Designing a minibinder for a Pieridae fatty-acid binding protein

The target is a cytosolic fatty-acid binding domain-containing protein from Pieridae: MDFLGKIYKLDRSENFEEFLASLNLPEDKIAQIKIKTSQTLTKEGDNYVLTTILPDGKKEMKFQSGVEFDEKVSPEVTAKTTFTVSGNKVTQKQTFDDGKTINYVREFTADTLKVTLTSSFWDGTAVRYYVAE

The starting design is an 88-residue minibinder: MSYKEVVLLFSQDYEMAAELAEILERLVNKGYLTPKIRMLTKELKAWFKFEAEEFGSKELKEYGEMLERVEKKYNKLYKEKKKKGGKQ

In silico complex, binder last:
Amino acid sequence: MDFLGKIYKLDRSENFEEFLASLNLPEDKIAQIKIKTSQTLTKEGDNYVLTTILPDGKKEMKFQSGVEFDEKVSPEVTAKTTFTVSGNKVTQKQTFDDGKTINYVREFTADTLKVTLTSSFWDGTAVRYYVAE
Amino acid sequence: MSYKEVVLLFSQDYEMAAELAEILERLVNKGYLTPKIRMLTKELKAWFKFEAEEFGSKELKEYGEMLERVEKKYNKLYKEKKKKGGKQ
């Protein structure tokens, strides 16, 4: 797998303007992206680590493919989360106590990472594009 | 969709969460004092403070502190509007 251990830096996003518009705020214009994260996926045996990287910190998410775990998503919310690794495609499904879901689909190439967000409670689709460094 | 659910959609999208935080700051600075703005500010503040600890990130912490100041400004402006709009 030639994508493991590479650092993918955020390049651009799609359809998040539509999500912001759906909030019906008086002003919802996006000026420019101020925080740029990077992501990297590493593997040691059956253990994967998805690391989200900021200039001043990082967050690691450790998982085994197909094995459900508790993911603390916010101060009061924990999801039942399963990552599934199939070739260059890594899916993350979060299921919440009320049965609602959020899904992330990560598609890696040698040069790019595409992350697609969907959920059971918003009809849209949001996409993030990352470029390998 | 609840305000907690809105924040959950941004929970792995730090770039867009920061954009929402700045939108909320601009709206409160311009005097928009709706319940939606108040509740989004509260939930996003809590989320940024949580993620700041998870990352060990000063930048994420600063967004949480900024939203705390936005919340305080909202409350101050709201009280001033109630005094002027109706002495009750």

The site offers nonpolar side chains, including target F16, F19, L20 and L23, alongside polar strand residues such as target Q92, R106 and R128. The binder's first two helices and their connecting loop engage these groups, while its third and fourth helices reach target residues 52–59 and 72–75.

All structures and outcomes here come from computation, not from experiment. Each round mutates the working design, meaning the best binder so far, and "position" always refers to the binder.

1. Problem: Do K to R at position 4 and F to S at position 50 make binding tighter or looser? Solution: Neither; predicted binding is about the same. Binder R4 keeps the salt bridge to target E76 and adds contact with target V77. In helix 3, the small serine touches only P75 of the target's K72–P75 stretch, which the phenylalanine covered. New hydrogen bonds elsewhere may offset that loss. The starting design stays.

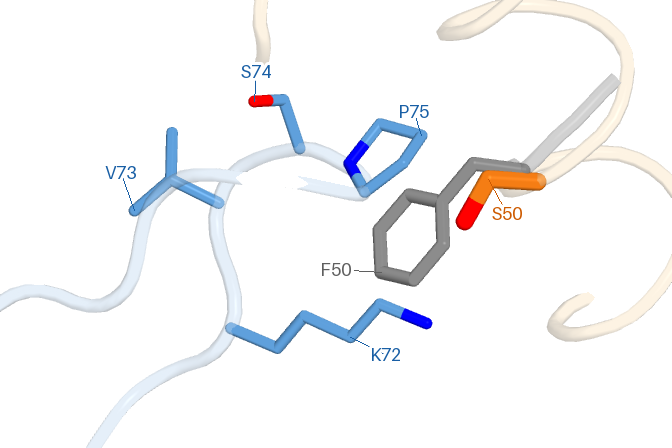
F to S at position 50 beside target K72, V73, S74 and P75, with the old side chain gray, the new one orange and target residues blue. Throughout, dashed lines are the polar contacts of just the one model drawn; the discussion ignores those that don't recur across predictions.

2. Problem: Do L to N at position 27 and K to E at position 58 improve the fit? Solution: Yes, predicted binding improves. In helix 2, leucine rested against target P26 and E27; asparagine stays against E27 and hydrogen-bonds to its backbone, which plausibly suits this loop. Position 58 keeps its backbone hydrogen bond to target D56. Neither mutation is tested alone, and both enter the working design.

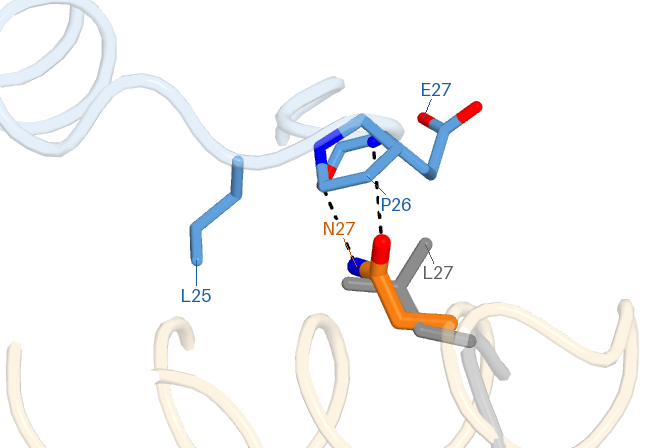
L to N at position 27 beside target L25, P26 and E27.

3. Problem: Good or bad for binding: L to K at position 40 and A to L at position 46? Solution: Bad, by prediction. Both helix 3 positions only graze the target before and after, near its L25 and P75 respectively, so their own contacts explain little. Elsewhere, binder V6 and L9 lose contact with target L23 and L117. The pair is dropped.

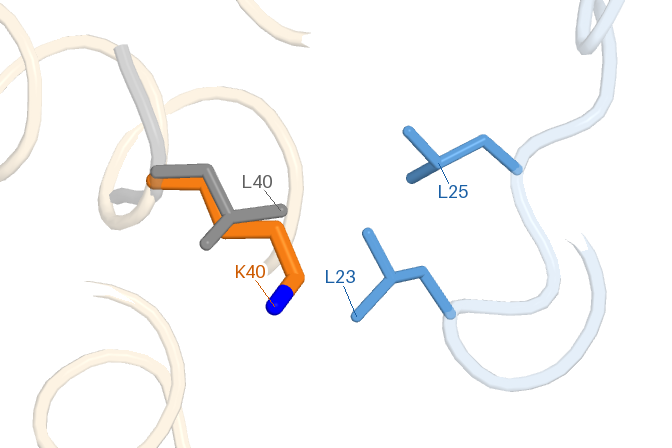
L to K at position 40 beside target L23 and L25.

4. Problem: Should N to L at position 27 and K to Q at position 36 be carried forward? Solution: No; they are predicted to undermine binding. Binder Q36 preserves the lysine's hydrogen bond to the backbone of target L23. Leucine at position 27 spreads across target L25, P26 and E27, but its side chain cannot hydrogen-bond to the loop. The extra packing may be a poor exchange for that bond.

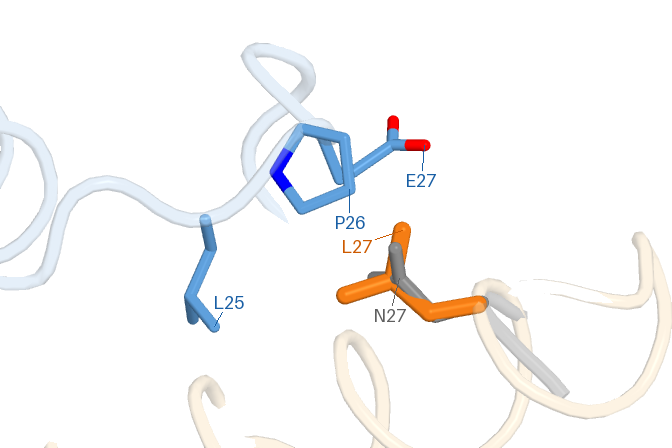
N to L at position 27 beside target L25, P26 and E27.

5. Problem: Will the target be bound less tightly after M to L at position 16 and N to L at position 27? Solution: Yes, less tightly in the model. Leucine at position 16 meets target F16, F19 and L20, as methionine did. Position 27 again loses its hydrogen bond, and binder E15 loses its bonds to target T37. The mutation shared with round 4 is a reasonable suspect, though unproven. Neither is kept.

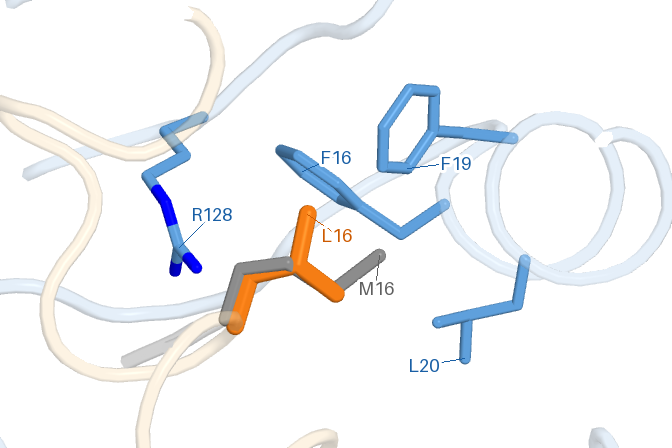
M to L at position 16 beside target F16, F19, L20 and R128.

6. Problem: With M to Y at position 16 and L to R at position 40, does the binder gain or lose affinity? Solution: It loses predicted affinity. Tyrosine keeps the contacts with target F16, F19 and L20, and arginine adds a hydrogen bond to the backbone of target L23. Binder M1 leaves target F121, but the contacts give no clear cause; perhaps the rigid ring fits poorly. The working design stands.

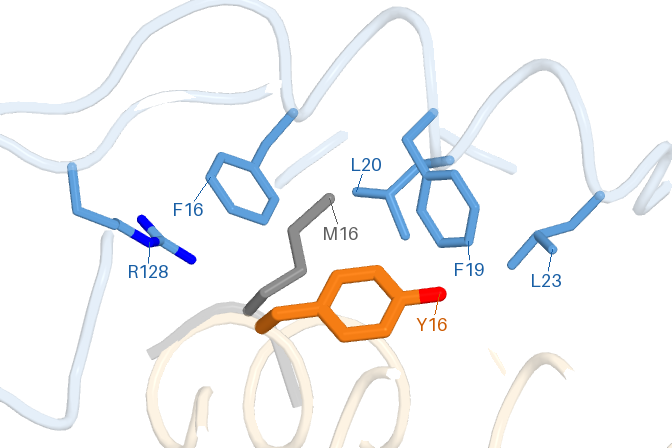
M to Y at position 16 beside target F16, F19, L20 and L23.

7. Problem: Is binding tighter or looser with E to I at position 5 and E to D at position 22? Solution: Looser, the model predicts. In helix 1, isoleucine still lies against target K100 and F121, shedding both the salt bridge to K100 and a like-charge encounter with target D98. Binder D22 retains the bridge to target K34. Binder M1 loses contact with target F19 and W122, but no single cause stands out. Both mutations are discarded.

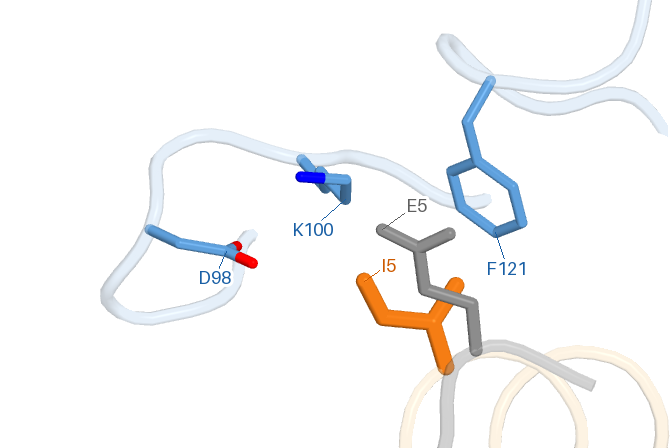
E to I at position 5 beside target D98, K100 and F121.

8. Problem: Is the interface improved by L to Q at position 9 and A to R at position 46? Solution: No, computed binding is essentially unchanged. Binder Q9 stays on target F19 and trades target I102, L117 and F121 for contact with W122 and a hydrogen bond to S119. The long arginine reaches target E76 to form a salt bridge. Polar gains may balance lost packing, and the working design remains.

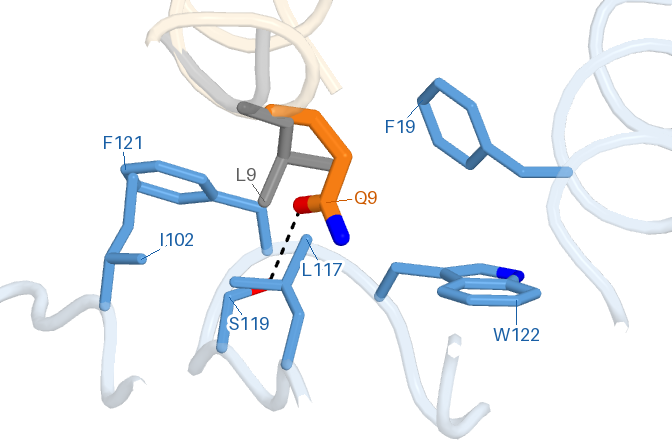
L to Q at position 9 beside target F19, I102, L117, S119, F121 and W122.

9. Problem: Are E to Q at position 19 and E to K at position 51 good or bad for binding? Solution: Neither, by prediction. Binder Q19 keeps contact with target I30 but loses hydrogen bonds to the backbone of target A31 and I33. Binder K51 replaces a salt bridge to target K59 with neighboring positive charges. Both changes look costly, and the contacts leave the tolerance unexplained. Neither is adopted.

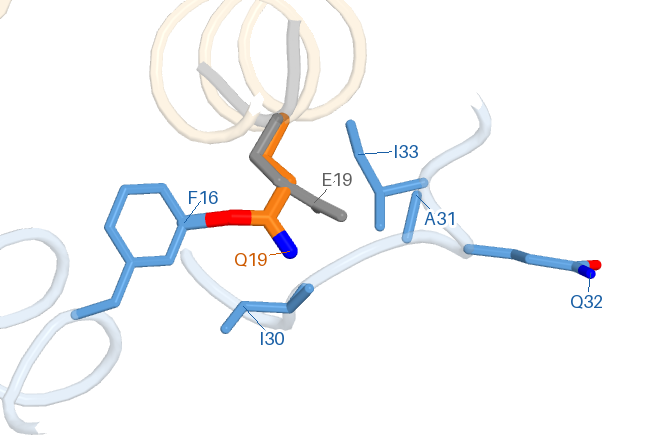
E to Q at position 19 beside target I30, A31, Q32 and I33.

10. Problem: Should S to Q at position 11 and M to A at position 16 join the working design? Solution: Yes; they are expected to boost binding. At the end of helix 1, serine touched only target V73; the longer glutamine also meets target Y104 and hydrogen-bonds to target Q94. Alanine keeps only target F16, while binder Y14 and E15 gain contacts with target I35. A smaller side chain may let helix 2 settle differently, but the credit belongs to the pair.

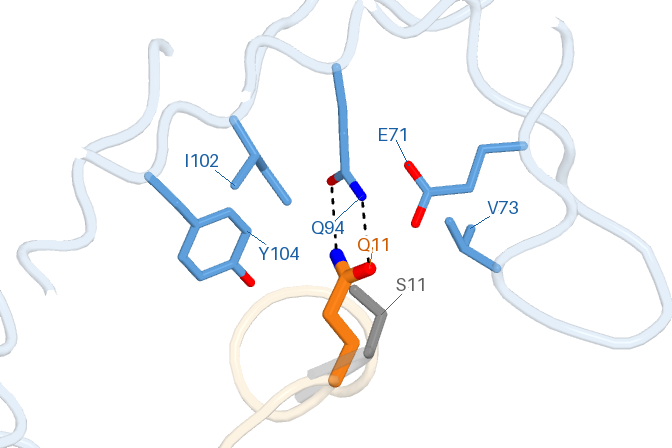
S to Q at position 11 beside target V73, Q94 and Y104.

11. Problem: Will E to L at position 5 and E to K at position 22 loosen binding? Solution: No, it is modelled as about equally tight. Leucine gives up the salt bridge to target K100, but removes a negative charge near target D98 and adds contact with target F96, possibly an even trade. Binder K22 touches target I30 as well as I33. The working design is unchanged.

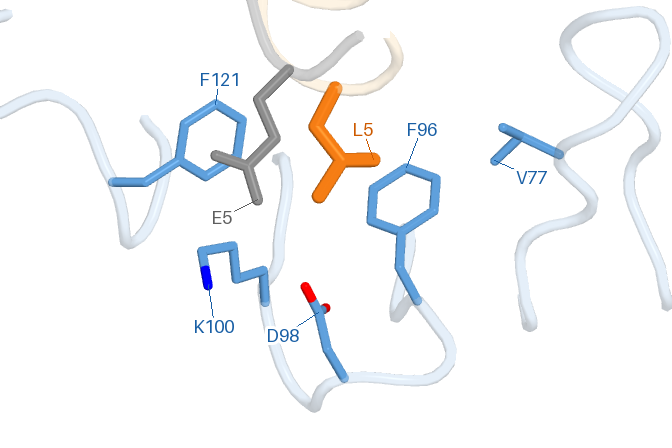
E to L at position 5 beside target F96, D98, K100 and F121.

12. Problem: Is affinity gained or lost with Q to F at position 11 and E to D at position 58? Solution: Predicted affinity falls sharply. Phenylalanine still meets target V73 and Y104, and its backbone bonds to Y104, but the hydrogen bond to target Q94 disappears. Neighboring binder Q12 loses its backbone bond to target R128. Binder D58 keeps the bond to target D56, so a bulky ring among polar groups is the likelier cause, though not isolated. Both are rejected.

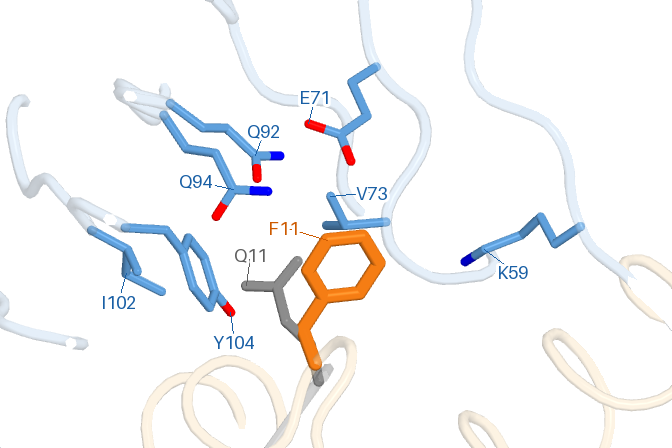
Q to F at position 11 beside target V73, Q92, Q94 and Y104.

13. Problem: Does the binder hold more tightly or more loosely with L to R at position 8 and E to A at position 54? Solution: Neither; it is predicted to bind about as well. Arginine loses the leucine's contacts with target V73 and V77 but stays on target F96, perhaps using its hydrocarbon stem. Alanine touches target K59, as glutamate did. Neither mutation goes forward.

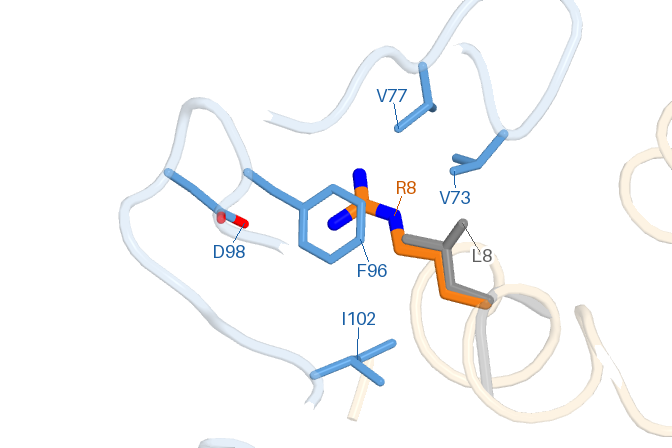
L to R at position 8 beside target V73, V77, F96 and D98.

14. Problem: Do E to W at position 22 and E to D at position 54 improve complementarity? Solution: No, modelled binding stays level. Tryptophan adds target I30 to the existing contact with I33, and aspartate remains against target K59. Binder E19 loses hydrogen bonds to the backbone of target A31 and Q32, which may cancel any benefit from the larger ring. The working design stays.

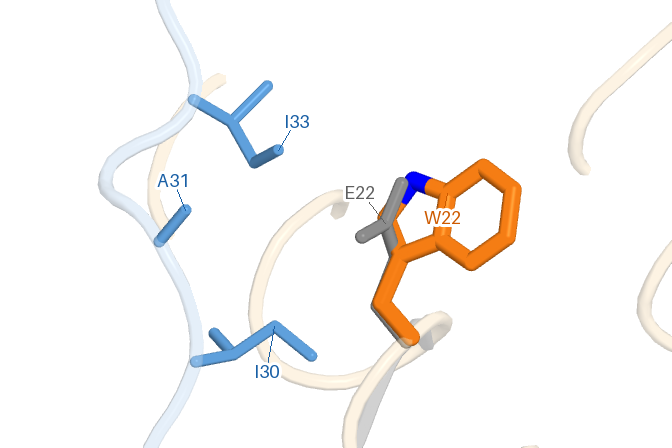
E to W at position 22 beside target I30, A31 and I33.

15. Problem: Good or bad for binding: Q to E at position 12 and K to R at position 30? Solution: Neither good nor bad in the model. In the binder's first connecting loop, glutamine hydrogen-bonded to target Q92, R106 and R128. Glutamate instead forms salt bridges with both arginines and bonds to target Q39. The cost of taking a charge out of water may offset those bridges. Binder R30 preserves the bridge to target E27. Neither is retained.

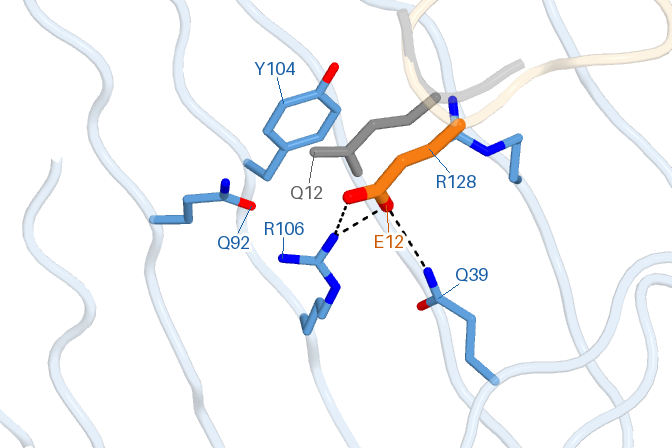
Q to E at position 12 beside target Q39, Q92, R106 and R128.

16. Problem: Should Q to E at position 12 and A to M at position 46 be taken up? Solution: They are optional; predicted binding seems unaffected. Glutamate again pairs with target R106 and R128, while methionine merely brushes target P75 and E76. Together with round 15, this suggests that either glutamine or glutamate can serve this polar cluster. The working design is left as it is.

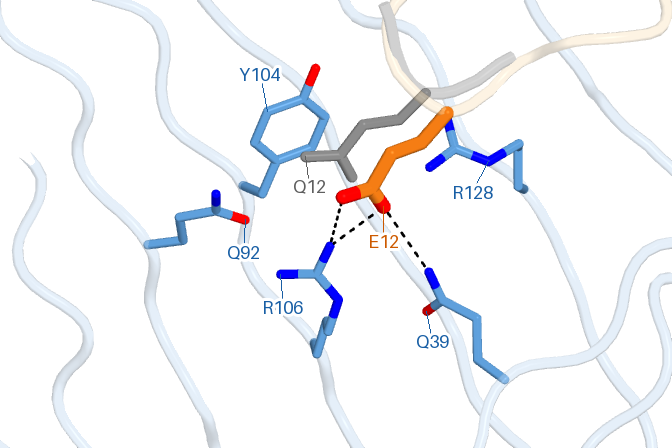
Q to E at position 12 beside target Q39, Q92, Y104, R106 and R128.

17. Problem: Will the target be held less tightly after I to A at position 37 and F to E at position 50? Solution: Yes, the prediction is for weaker binding. Glutamate gains a salt bridge to target K72 but loses the ring's packing against target K72, V73 and S74. Serine lost that packing too in round 1 without a net penalty, so it is an incomplete explanation. Position 37 hardly reaches the target, and trimming it might instead unsettle the binder's fold. Both are dropped.

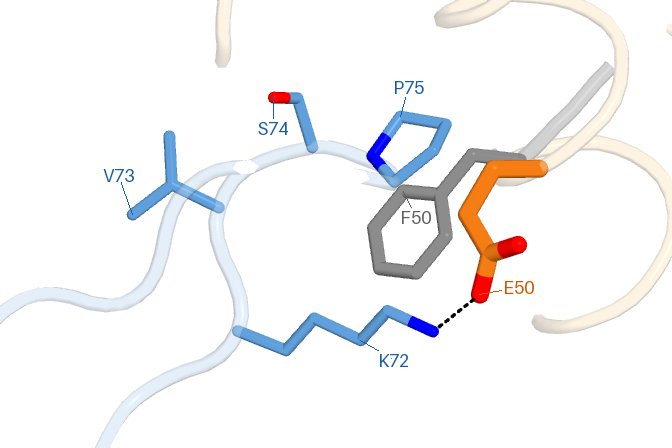
F to E at position 50 beside target K72, V73, S74 and P75.

The best design overall is the one from round 10: MSYKEVVLLFQQDYEAAAELAEILERNVNKGYLTPKIRMLTKELKAWFKFEAEEFGSEELKEYGEMLERVEKKYNKLYKEKKKKGGKQ

It carries S to Q at position 11, M to A at position 16, L to N at position 27 and K to E at position 58. Its predicted binding is far better than the starting design's, and its interface is modelled with confidence.

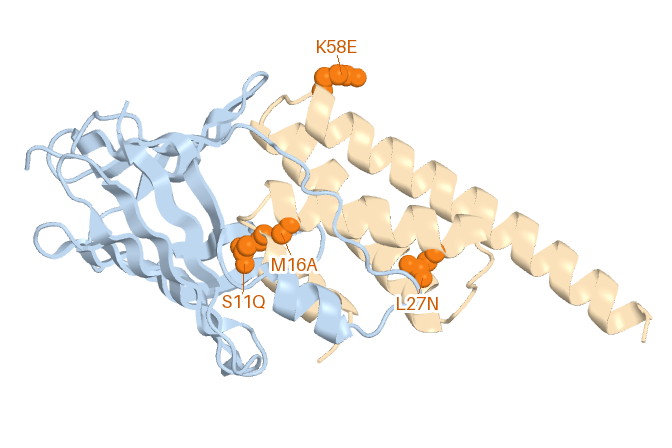
The whole final complex, with the target pale blue, the binder pale orange and side chains that differ from the start as orange spheres.

What does this target want? The predictions favor well-placed polar side chains: glutamine at position 11 to reach target Q94, glutamine or glutamate at position 12 for target R106 and R128, and asparagine at position 27 for the backbone of target E27. Small alanine at position 16 and glutamate at position 58 accompany the gains. Because mutations come in pairs, these individual preferences remain inferences.

Nonpolar contacts support the modelled interface. Binder V6, L9 and F10 gather around target F19, and binder F55 lies along the target's T52–K59 segment. Positions 5, 8, 9, 22 and 54 accept quite different side chains in at least one pairing, with no predicted gain.

The predictions argue against phenylalanine at position 11 and leucine at position 27, and suggest caution with leucine or tyrosine at position 16, positive charge at position 40, and alanine at position 37 combined with glutamate at position 50. They favor matching the target's hydrogen-bonding groups over simply adding bulk or salt bridges.